The target is an archaeal ArnR1-like winged helix-turn-helix domain-containing protein.

Target sequence: MSGRRIMQRSRWELILDILGVISDEGRRAKKTRIMKKAYLDWWSFEKYFAKLQERGFVEKIEDPAVGTIYGLTERGKDLQGRLKDVGAILQ

Starting binder: SAAAARRAELLIDFLRDLDDDMQNYEEPPPEAVAEAEAQGIMEPIAPFFSEEDIRWLLRIVEMLLRLAARAGGFSDEALRFLRRFRRKLRRRL

The two are predicted to dock like this:
């Protein structure tokens, strides 16, 4: 089995990954699904996810049919867009 | 304009969180890493900000400070943070 070097993510790449998963799930994302698709351990994920909620980028939605789900707020969509724009310009 | 200043605040909030993470970073507990690796869902996080990261952040901070000088509307707290963060970033280069 060939060894592959694991690429490290910067903090904003990590944040963009989390925001992207939530955006792609269309306000139907369960927390554990977001964590798994963002490729994070539960400890790191909880730290960054909680901060995104605290800052109002991600909102918790209590749905009677499916339970707790998450979506991007308008601030979260704006942040995602700005980070993508800056990243594209610098690349 | 007030709208531009309001949108700048979300970037400033994001930068505040990065500053905190930069200053107070802790490695994940070994059991959390082991669990994630066993499930094949772990990608490593860089333990520090790279020189490229620092330069990128500095460009954003300097852009925001130029915007504040031209348009105004930034709080004193935001300006103090931006200037302090700029100094911290410059020291790491």
């Amino acid at each position: 089995m060939s060894g592959r070097r694991i690429m490290q993510r910067s903090r904003w790449e990590l944040i963009l990954d989390i925001l992207g998963v939530i955006s792609d799930e269309g306000r139907r994302a369960k927390k554990t699904r977001i964590m798994k698709k963002a490729y994070l351990d539960w400890w790191s994920f909880e730290k960054y996810f909680a901060k995104l909620q605290e800052r109002g980028f991600v909102e918790k939605i209590e749905d009677p049919a499916v339970g707790t789900i998450y979506g991007l707020t308008e601030r979260g969509k704006d942040l995602q867009g700005r980070l993508k724009d800056v990243g594209a310009i610098l690349q | 304009s007030a709208a531009a200043a309001r949108r700048a605040e979300l970037l400033i909030d994001f930068l505040r969180d990065l500053d905190d993470d930069m200053q107070n970073y802790e490695e994940p507990p070994p059991e959390a890493v082991a669990e994630a690796e066993a499930q094949g869902i772990m990608e490593p996080i860089a333990p520090f900000f790279s020189e490229e990261d620092i330069r990128w952040l500095l460009r954003i901070v300097e852009m925001l400070l130029r915007l504040a000088a031209r348009a105004g509307g930034f709080s004193d707290e935001a300006l103090r943070f931006l200037r302090r963060f700029r100094r911290k970033l410059r020291r790491r280069l």

All structures and effects described here come from a prediction model, and none has been measured.

Step 1 makes two swaps in the binder's first helix, L10F/L18F. L10 rests against target D78 and L79, and L18 against target R11. Predicted binding is weaker, so the starting design remains the parent, the best design so far on which each step builds. The variant cannot be placed reliably on the target. One or both rings may be too bulky.

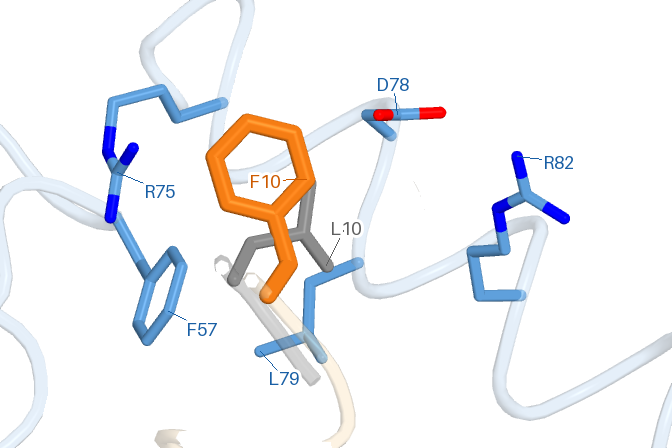
L10F beside target F57, D78 and L79, with the old side chain gray, the new one orange and target residues blue. Here and below, any dashes link polar atoms that lie close in one sampled model; only those that persist from model to model count as bonds in the text.

Step 2, E27Y/A46H, changes two binder loop residues. E27 only grazes target W43, while A46 touches target Q8 and makes backbone hydrogen bonds with R9 and R11. The predicted effect is negative, and both swaps are dropped. No dependable binding geometry emerges. Histidine could crowd the close backbone pairing, but the tyrosine may also contribute.

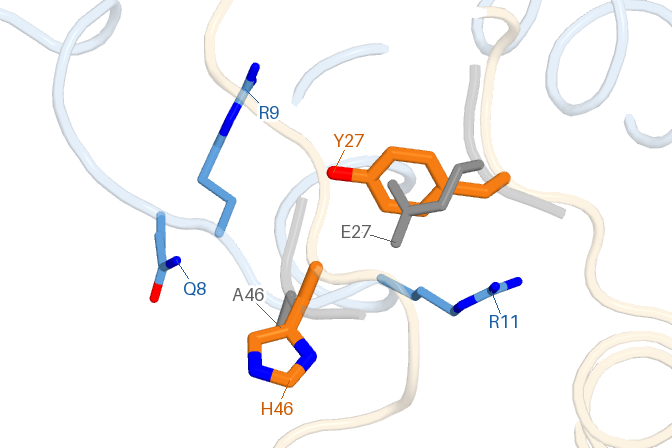
A46H and E27Y, with target Q8, R9 and R11.

Step 3 is D53E, in the binder's third helix, where the aspartate just reaches target S10 and W12. Predicted binding is stronger, and this variant becomes the parent. E53 hydrogen-bonds to the backbone of target R11. The extra methylene probably brings the same charged group within reach of that partner.

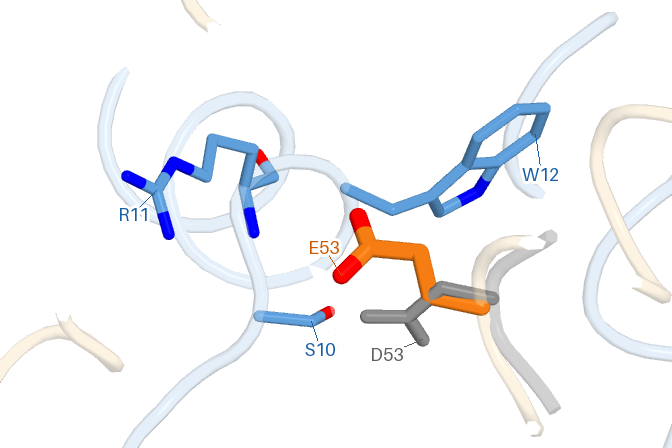
D53E next to target S10, R11 and W12.

Step 4 tries L18M, replacing the binder leucine that lies against target R11. The predicted effect is strongly negative, so leucine stays. The model does not settle on a trustworthy pose. Methionine is also hydrophobic, but its flexible, unbranched chain may fit this site less well.

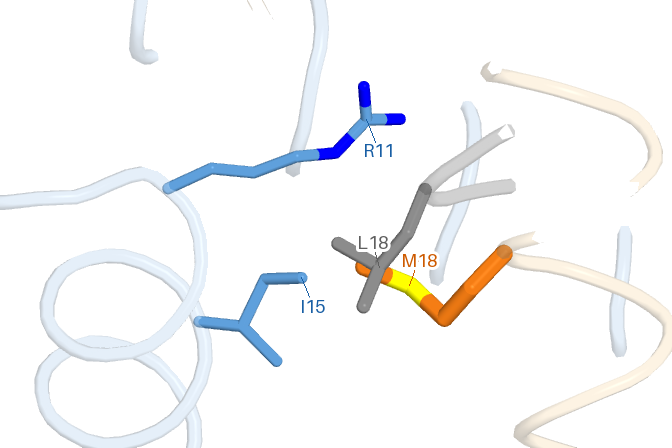
L18M near target R11 and I15.

Step 5 makes F48R in a binder loop, where the phenylalanine has only marginal contact with target R11. Predicted binding is much stronger, and R48 is carried forward. The arginine itself merely brushes target Q8 and R11. Elsewhere, binder L11, A32 and I41 gain contacts with target W12, W43 and L40, respectively, while binder D21 lets go of target Y48. The local contacts do not explain the gain; a polar residue here may favor a better loop arrangement.

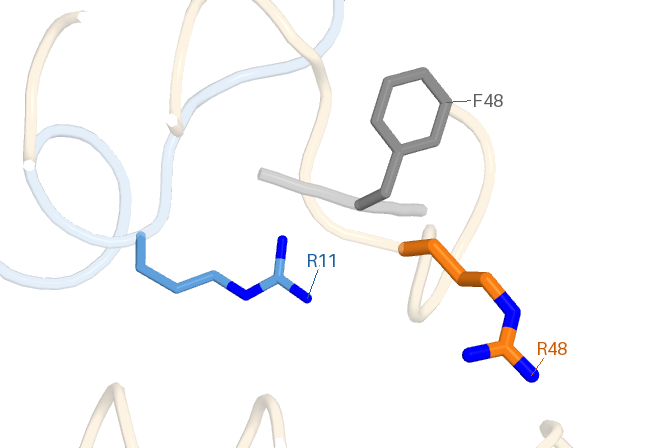
F48R beside target R11.

Step 6 repeats L18M on the new parent, whose L18 still meets target R11. Predicted binding is again much weaker, and the swap is discarded. Methionine keeps the R11 contact, but binder L11 and L57 lose target W12, and binder F14 loses target I15. Leucine's shape may therefore support the surrounding hydrophobic packing.

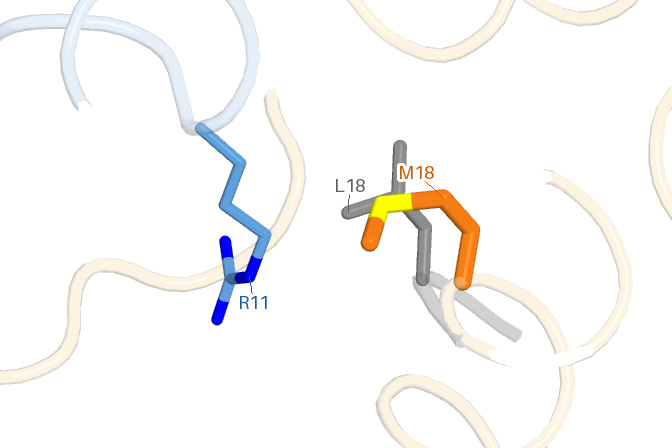
L18M alongside target R11.

Step 7, E26S, shortens a binder loop residue that lies against target W43. The predicted effect is strongly negative, and the parent is kept. Serine scarcely reaches the tryptophan, and the salt bridge from binder E53 to target R11 is also lost. Glutamate's length probably matters here, since even a charged side chain can lay its carbon atoms against a ring.

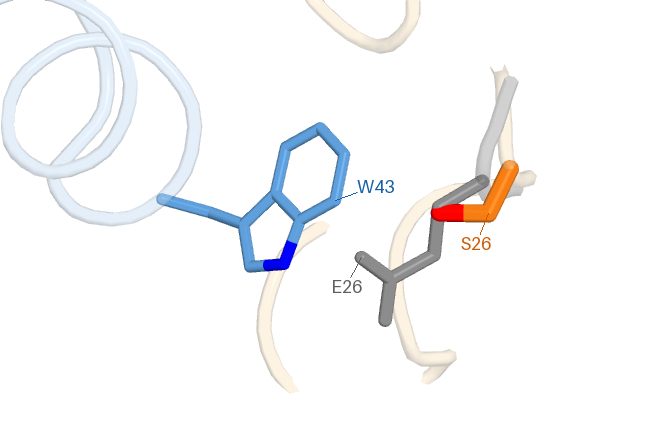
E26S beside target W43.

Step 8 combines two binder loop swaps, P29L/R48N. P29 contacts target W43, and R48 lightly touches target Q8 and R11. With predicted binding much weaker, neither is retained. The pose is too uncertain to read contacts from. Losing proline's rigidity, losing the arginine, or both could be responsible.

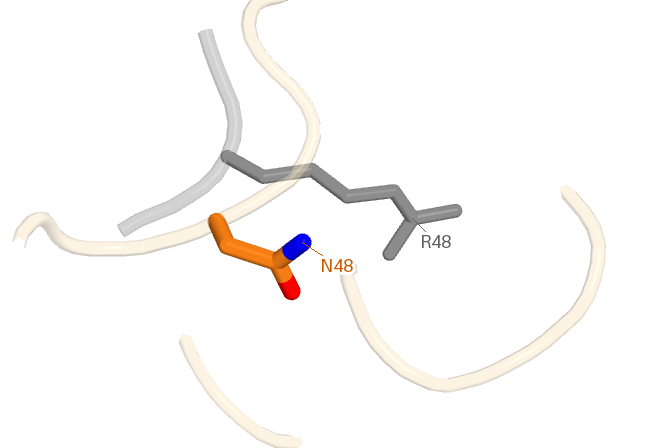
R48N, with no target residue close enough to draw.

Step 9 puts L10P into the binder's first helix, where leucine now touches target F57 and D78. Predicted binding is essentially unchanged, and the parent stands. Proline only skims target F57, R75, D78 and L79, but binder D13 gains a salt bridge to target R55, and binder F14 reaches target L79. These gains may offset the lighter packing. Proline often disrupts helices, yet seems tolerated here.

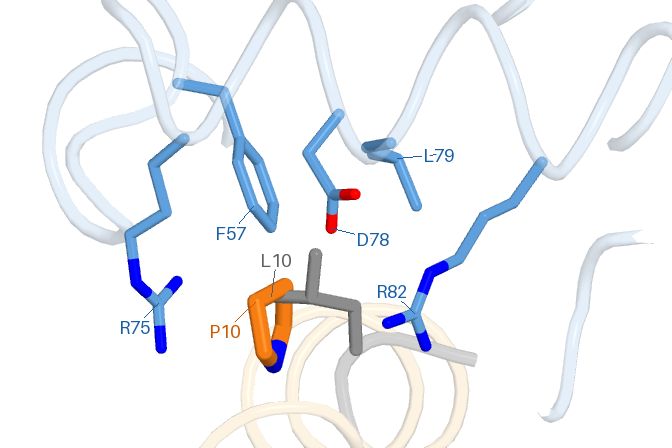
L10P among target F57, R75, D78 and L79.

Step 10 is D17I, further along the same binder helix. D17 lies against target K51 and forms a salt bridge with target R55. The predicted effect is negative, so aspartate stays. Isoleucine touches target K51, R55 and F57 but cannot pair with a charge. On this basic patch, added hydrophobic contact apparently does not repay the lost salt bridge.

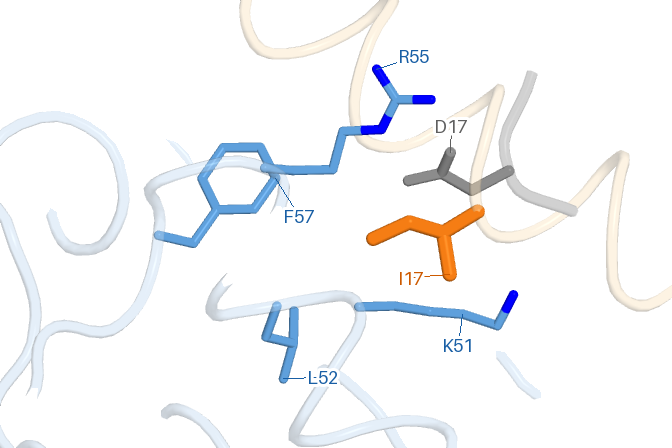
D17I facing target K51, R55 and F57.

Step 11 makes I45S/E53H. Binder I45, in a loop, contacts target D41. Binder E53 touches target S10 and holds target R11 by a salt bridge and a hydrogen bond to its backbone. Predicted binding is much weaker, and the pair is set aside. No reliable complex is modelled. Histidine lacks the negative charge and serine offers little packing surface, so either could be costly.

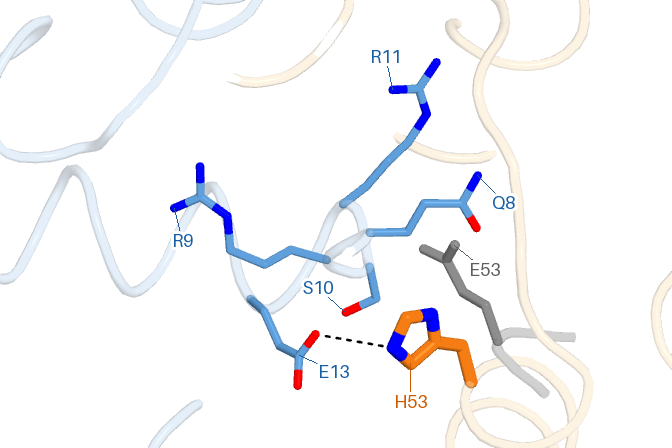
E53H near target R9, S10 and R11.

Step 12, L10E, replaces the binder leucine next to target F57 and D78. This has a large negative predicted effect and is not kept. Glutamate touches target F57 and R75 but sits close to the like charge of D78. The binder shifts, and its L18 loses target R11. Charge repulsion is a plausible cause, given that uncharged proline is tolerated.

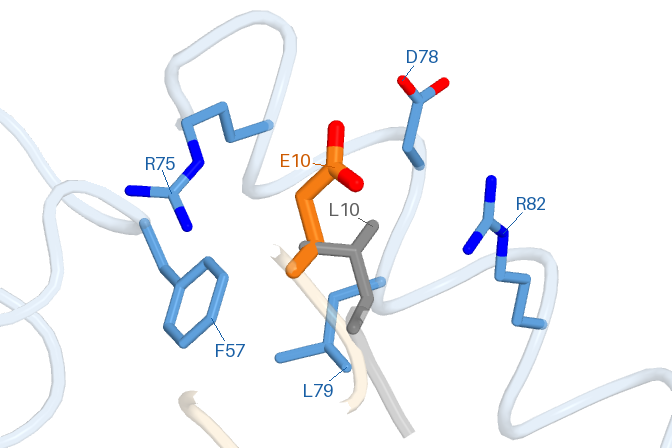
L10E among target F57, R75 and D78.

Step 13 trims the binder's first helix with L15A, at a leucine that hardly contacts target W12. Predicted binding is far weaker, and L15 remains. Alanine has no consistent target contact, and distant interactions go too, including the hydrogen bond from binder E43 to the backbone of target R9. The leucine may help hold the binder's own fold in shape.

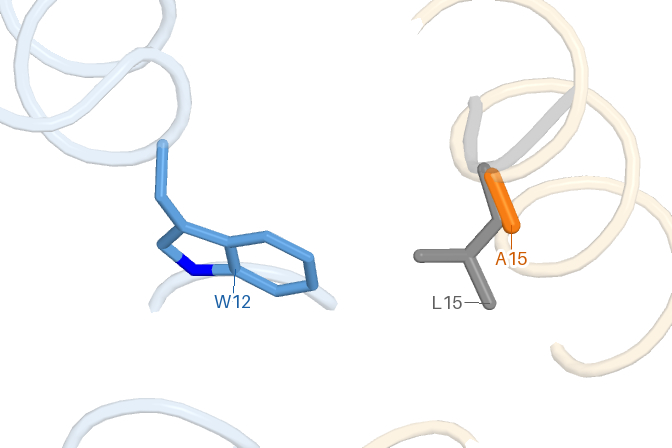
L15A near target W12.

Step 14 tests P28M, at a binder loop proline resting on target W43. The predicted effect is strongly negative, leaving the parent as it is. The variant's placement is uncertain. Proline restricts the backbone and may hold this loop against the tryptophan in a way methionine cannot.

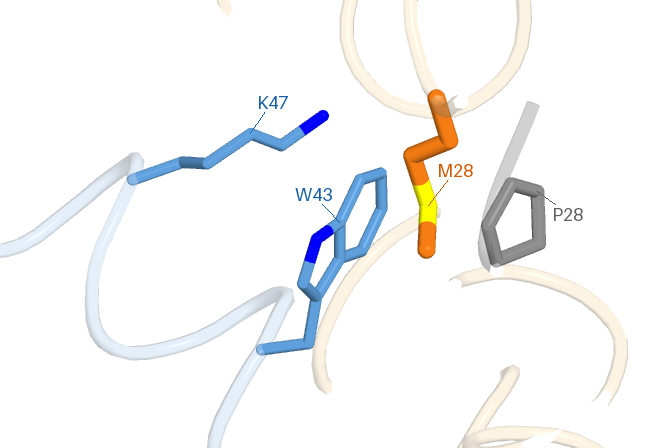
P28M laid onto the parent's pose, with target W43 and K47.

Step 15 makes L10P/I60L. Binder L10 touches target F57 and D78, while I60, in the third helix, touches target W12, V86 and L90. Predicted binding is stronger, and both swaps enter the parent. P10 meets target F57 and L79, and L60 keeps only V86. Binder L11 gains target L83, and binder D13 forms a salt bridge with target R55. Since L10P alone is neutral, the benefit probably comes from I60L, by itself or together with the proline, perhaps through better seating of the helices.

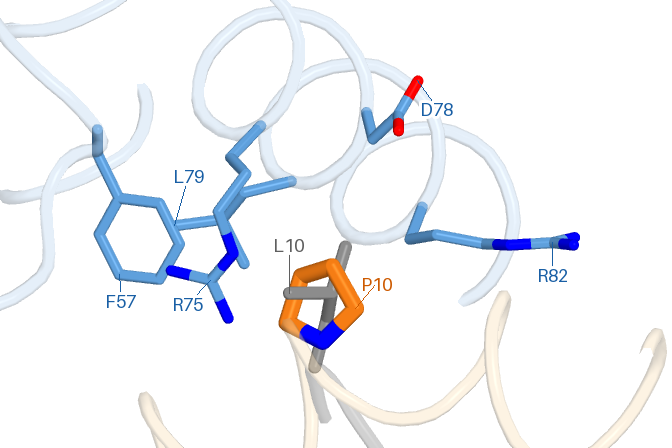
L10P beside target F57, D78 and L79.

Step 16 is D21Y, at an aspartate in the binder's first helix that forms salt bridges with target R11 and K47. Predicted binding becomes much weaker, so D21 is retained. The model finds no convincing placement. The likely problem is a bulky, neutral ring where the basic side chains favor a compact acid.

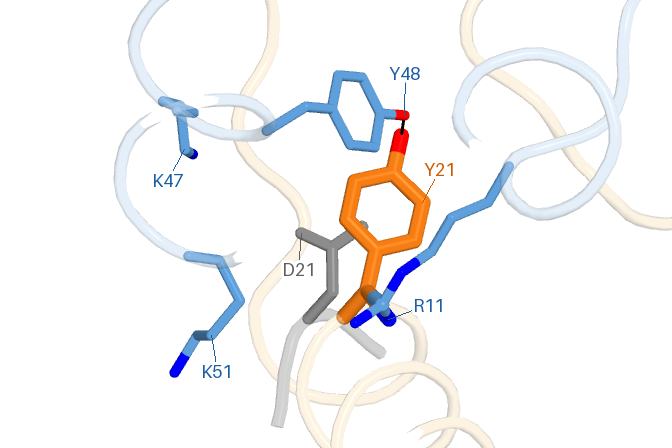
D21Y among target R11, K47, Y48 and K51.

Step 17 tries L60Q, at the binder leucine touching target V86. The predicted effect is strongly negative, and the swap is dropped. Glutamine makes no lasting target contact, and the binder moves, separating its P10 and L11 from target L79 and L83. A polar amide seems poorly suited to a hydrophobic surface that accepts isoleucine or leucine.

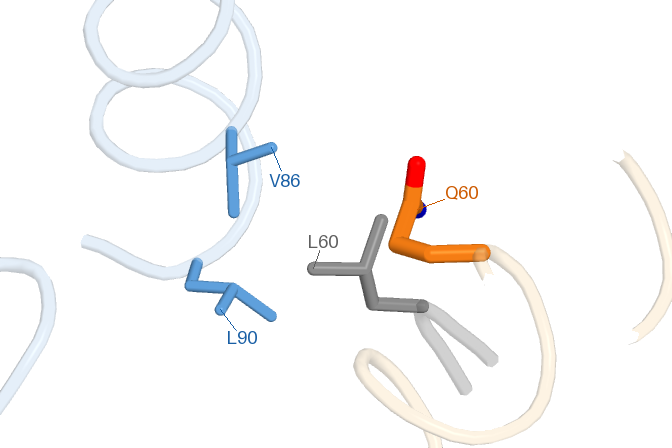
L60Q near target V86 and L90.

Step 18 makes A36H/I45N, both near target D41. A36, in the binder's second helix, just brushes it, while binder I45 sits against it. Predicted binding is much weaker, and neither swap is kept. Histidine contacts target L40 and D41, but asparagine has no stable partner, and binder E43 loses its salt bridge to target R9. As in step 11, a polar residue at position 45 accompanies a large loss, though neither step isolates it.

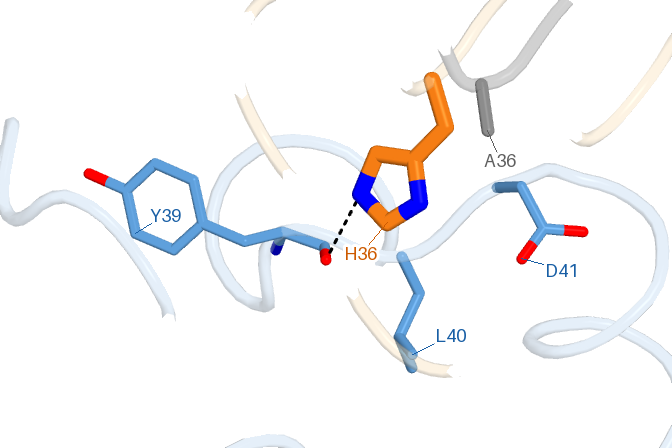
A36H beside target Y39, L40 and D41.

Step 19 is P10W/W56Y. Binder P10 contacts target F57 and L79, and W56, in the third helix, covers target W12, V86 and L90. The predicted effect is strongly negative, so the parent stands. W10 adds contacts with target R75, D78 and R82, while Y56 trades target L90 for I89. The pose changes, and binder F14 loses target W12. Bulk at position 10 may displace the helix, although the smaller ring at 56 could also matter.

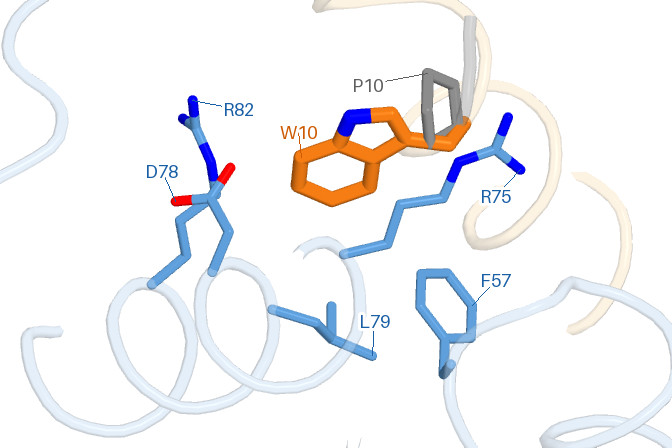
P10W with target F57, R75, D78, L79 and R82, the old binder laid onto the new pose.

The best design overall is that of step 15. It carries L10P/F48R/D53E/I60L, has a confidently modelled interface, and is predicted to bind much more strongly than the start.

Final binder: SAAAARRAEPLIDFLRDLDDDMQNYEEPPPEAVAEAEAQGIMEPIAPRFSEEEIRWLLRLVEMLLRLAARAGGFSDEALRFLRRFRRKLRRRL

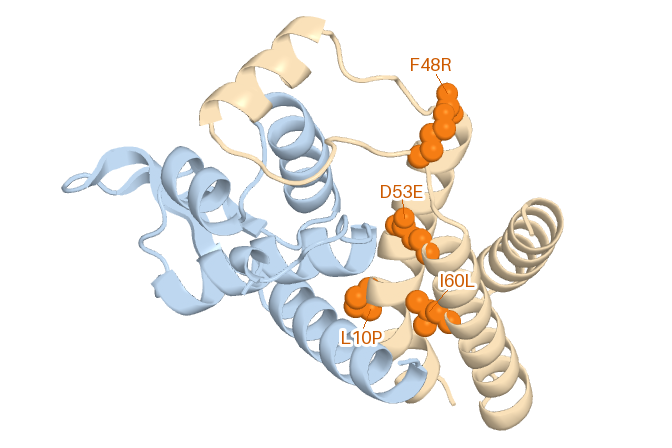
The final complex, with the target pale blue, the binder pale orange and side chains that differ from the start as orange spheres.

Against this target, the predictions favor acidic binder residues facing its basic ones: D13 and D17 at target R55, D21 at R11 and K47, E43 at R9, and a glutamate at 53 long enough to reach R11. They favor hydrophobic side chains over target W12, I15, L79, L83, V86 and L90, supplied by binder L11, F14, W56 and L60. Binder position 10 accepts leucine or proline, and leucine is preferred at 15 and 18, possibly for structural support. In the binder loops, the favored arrangement sets E26, P28 and P29 against target W43 and I45 against target D41, with arginine at 48 despite its scant contact.

The predictions argue against neutralizing binder D17 or D21, placing an acid beside target D78, making binder position 60 polar, shortening L15 or E26, or putting methionine at 18 or 28. Extra contacts from a larger side chain are a poor guide when salt bridges or neighboring packing are lost in exchange.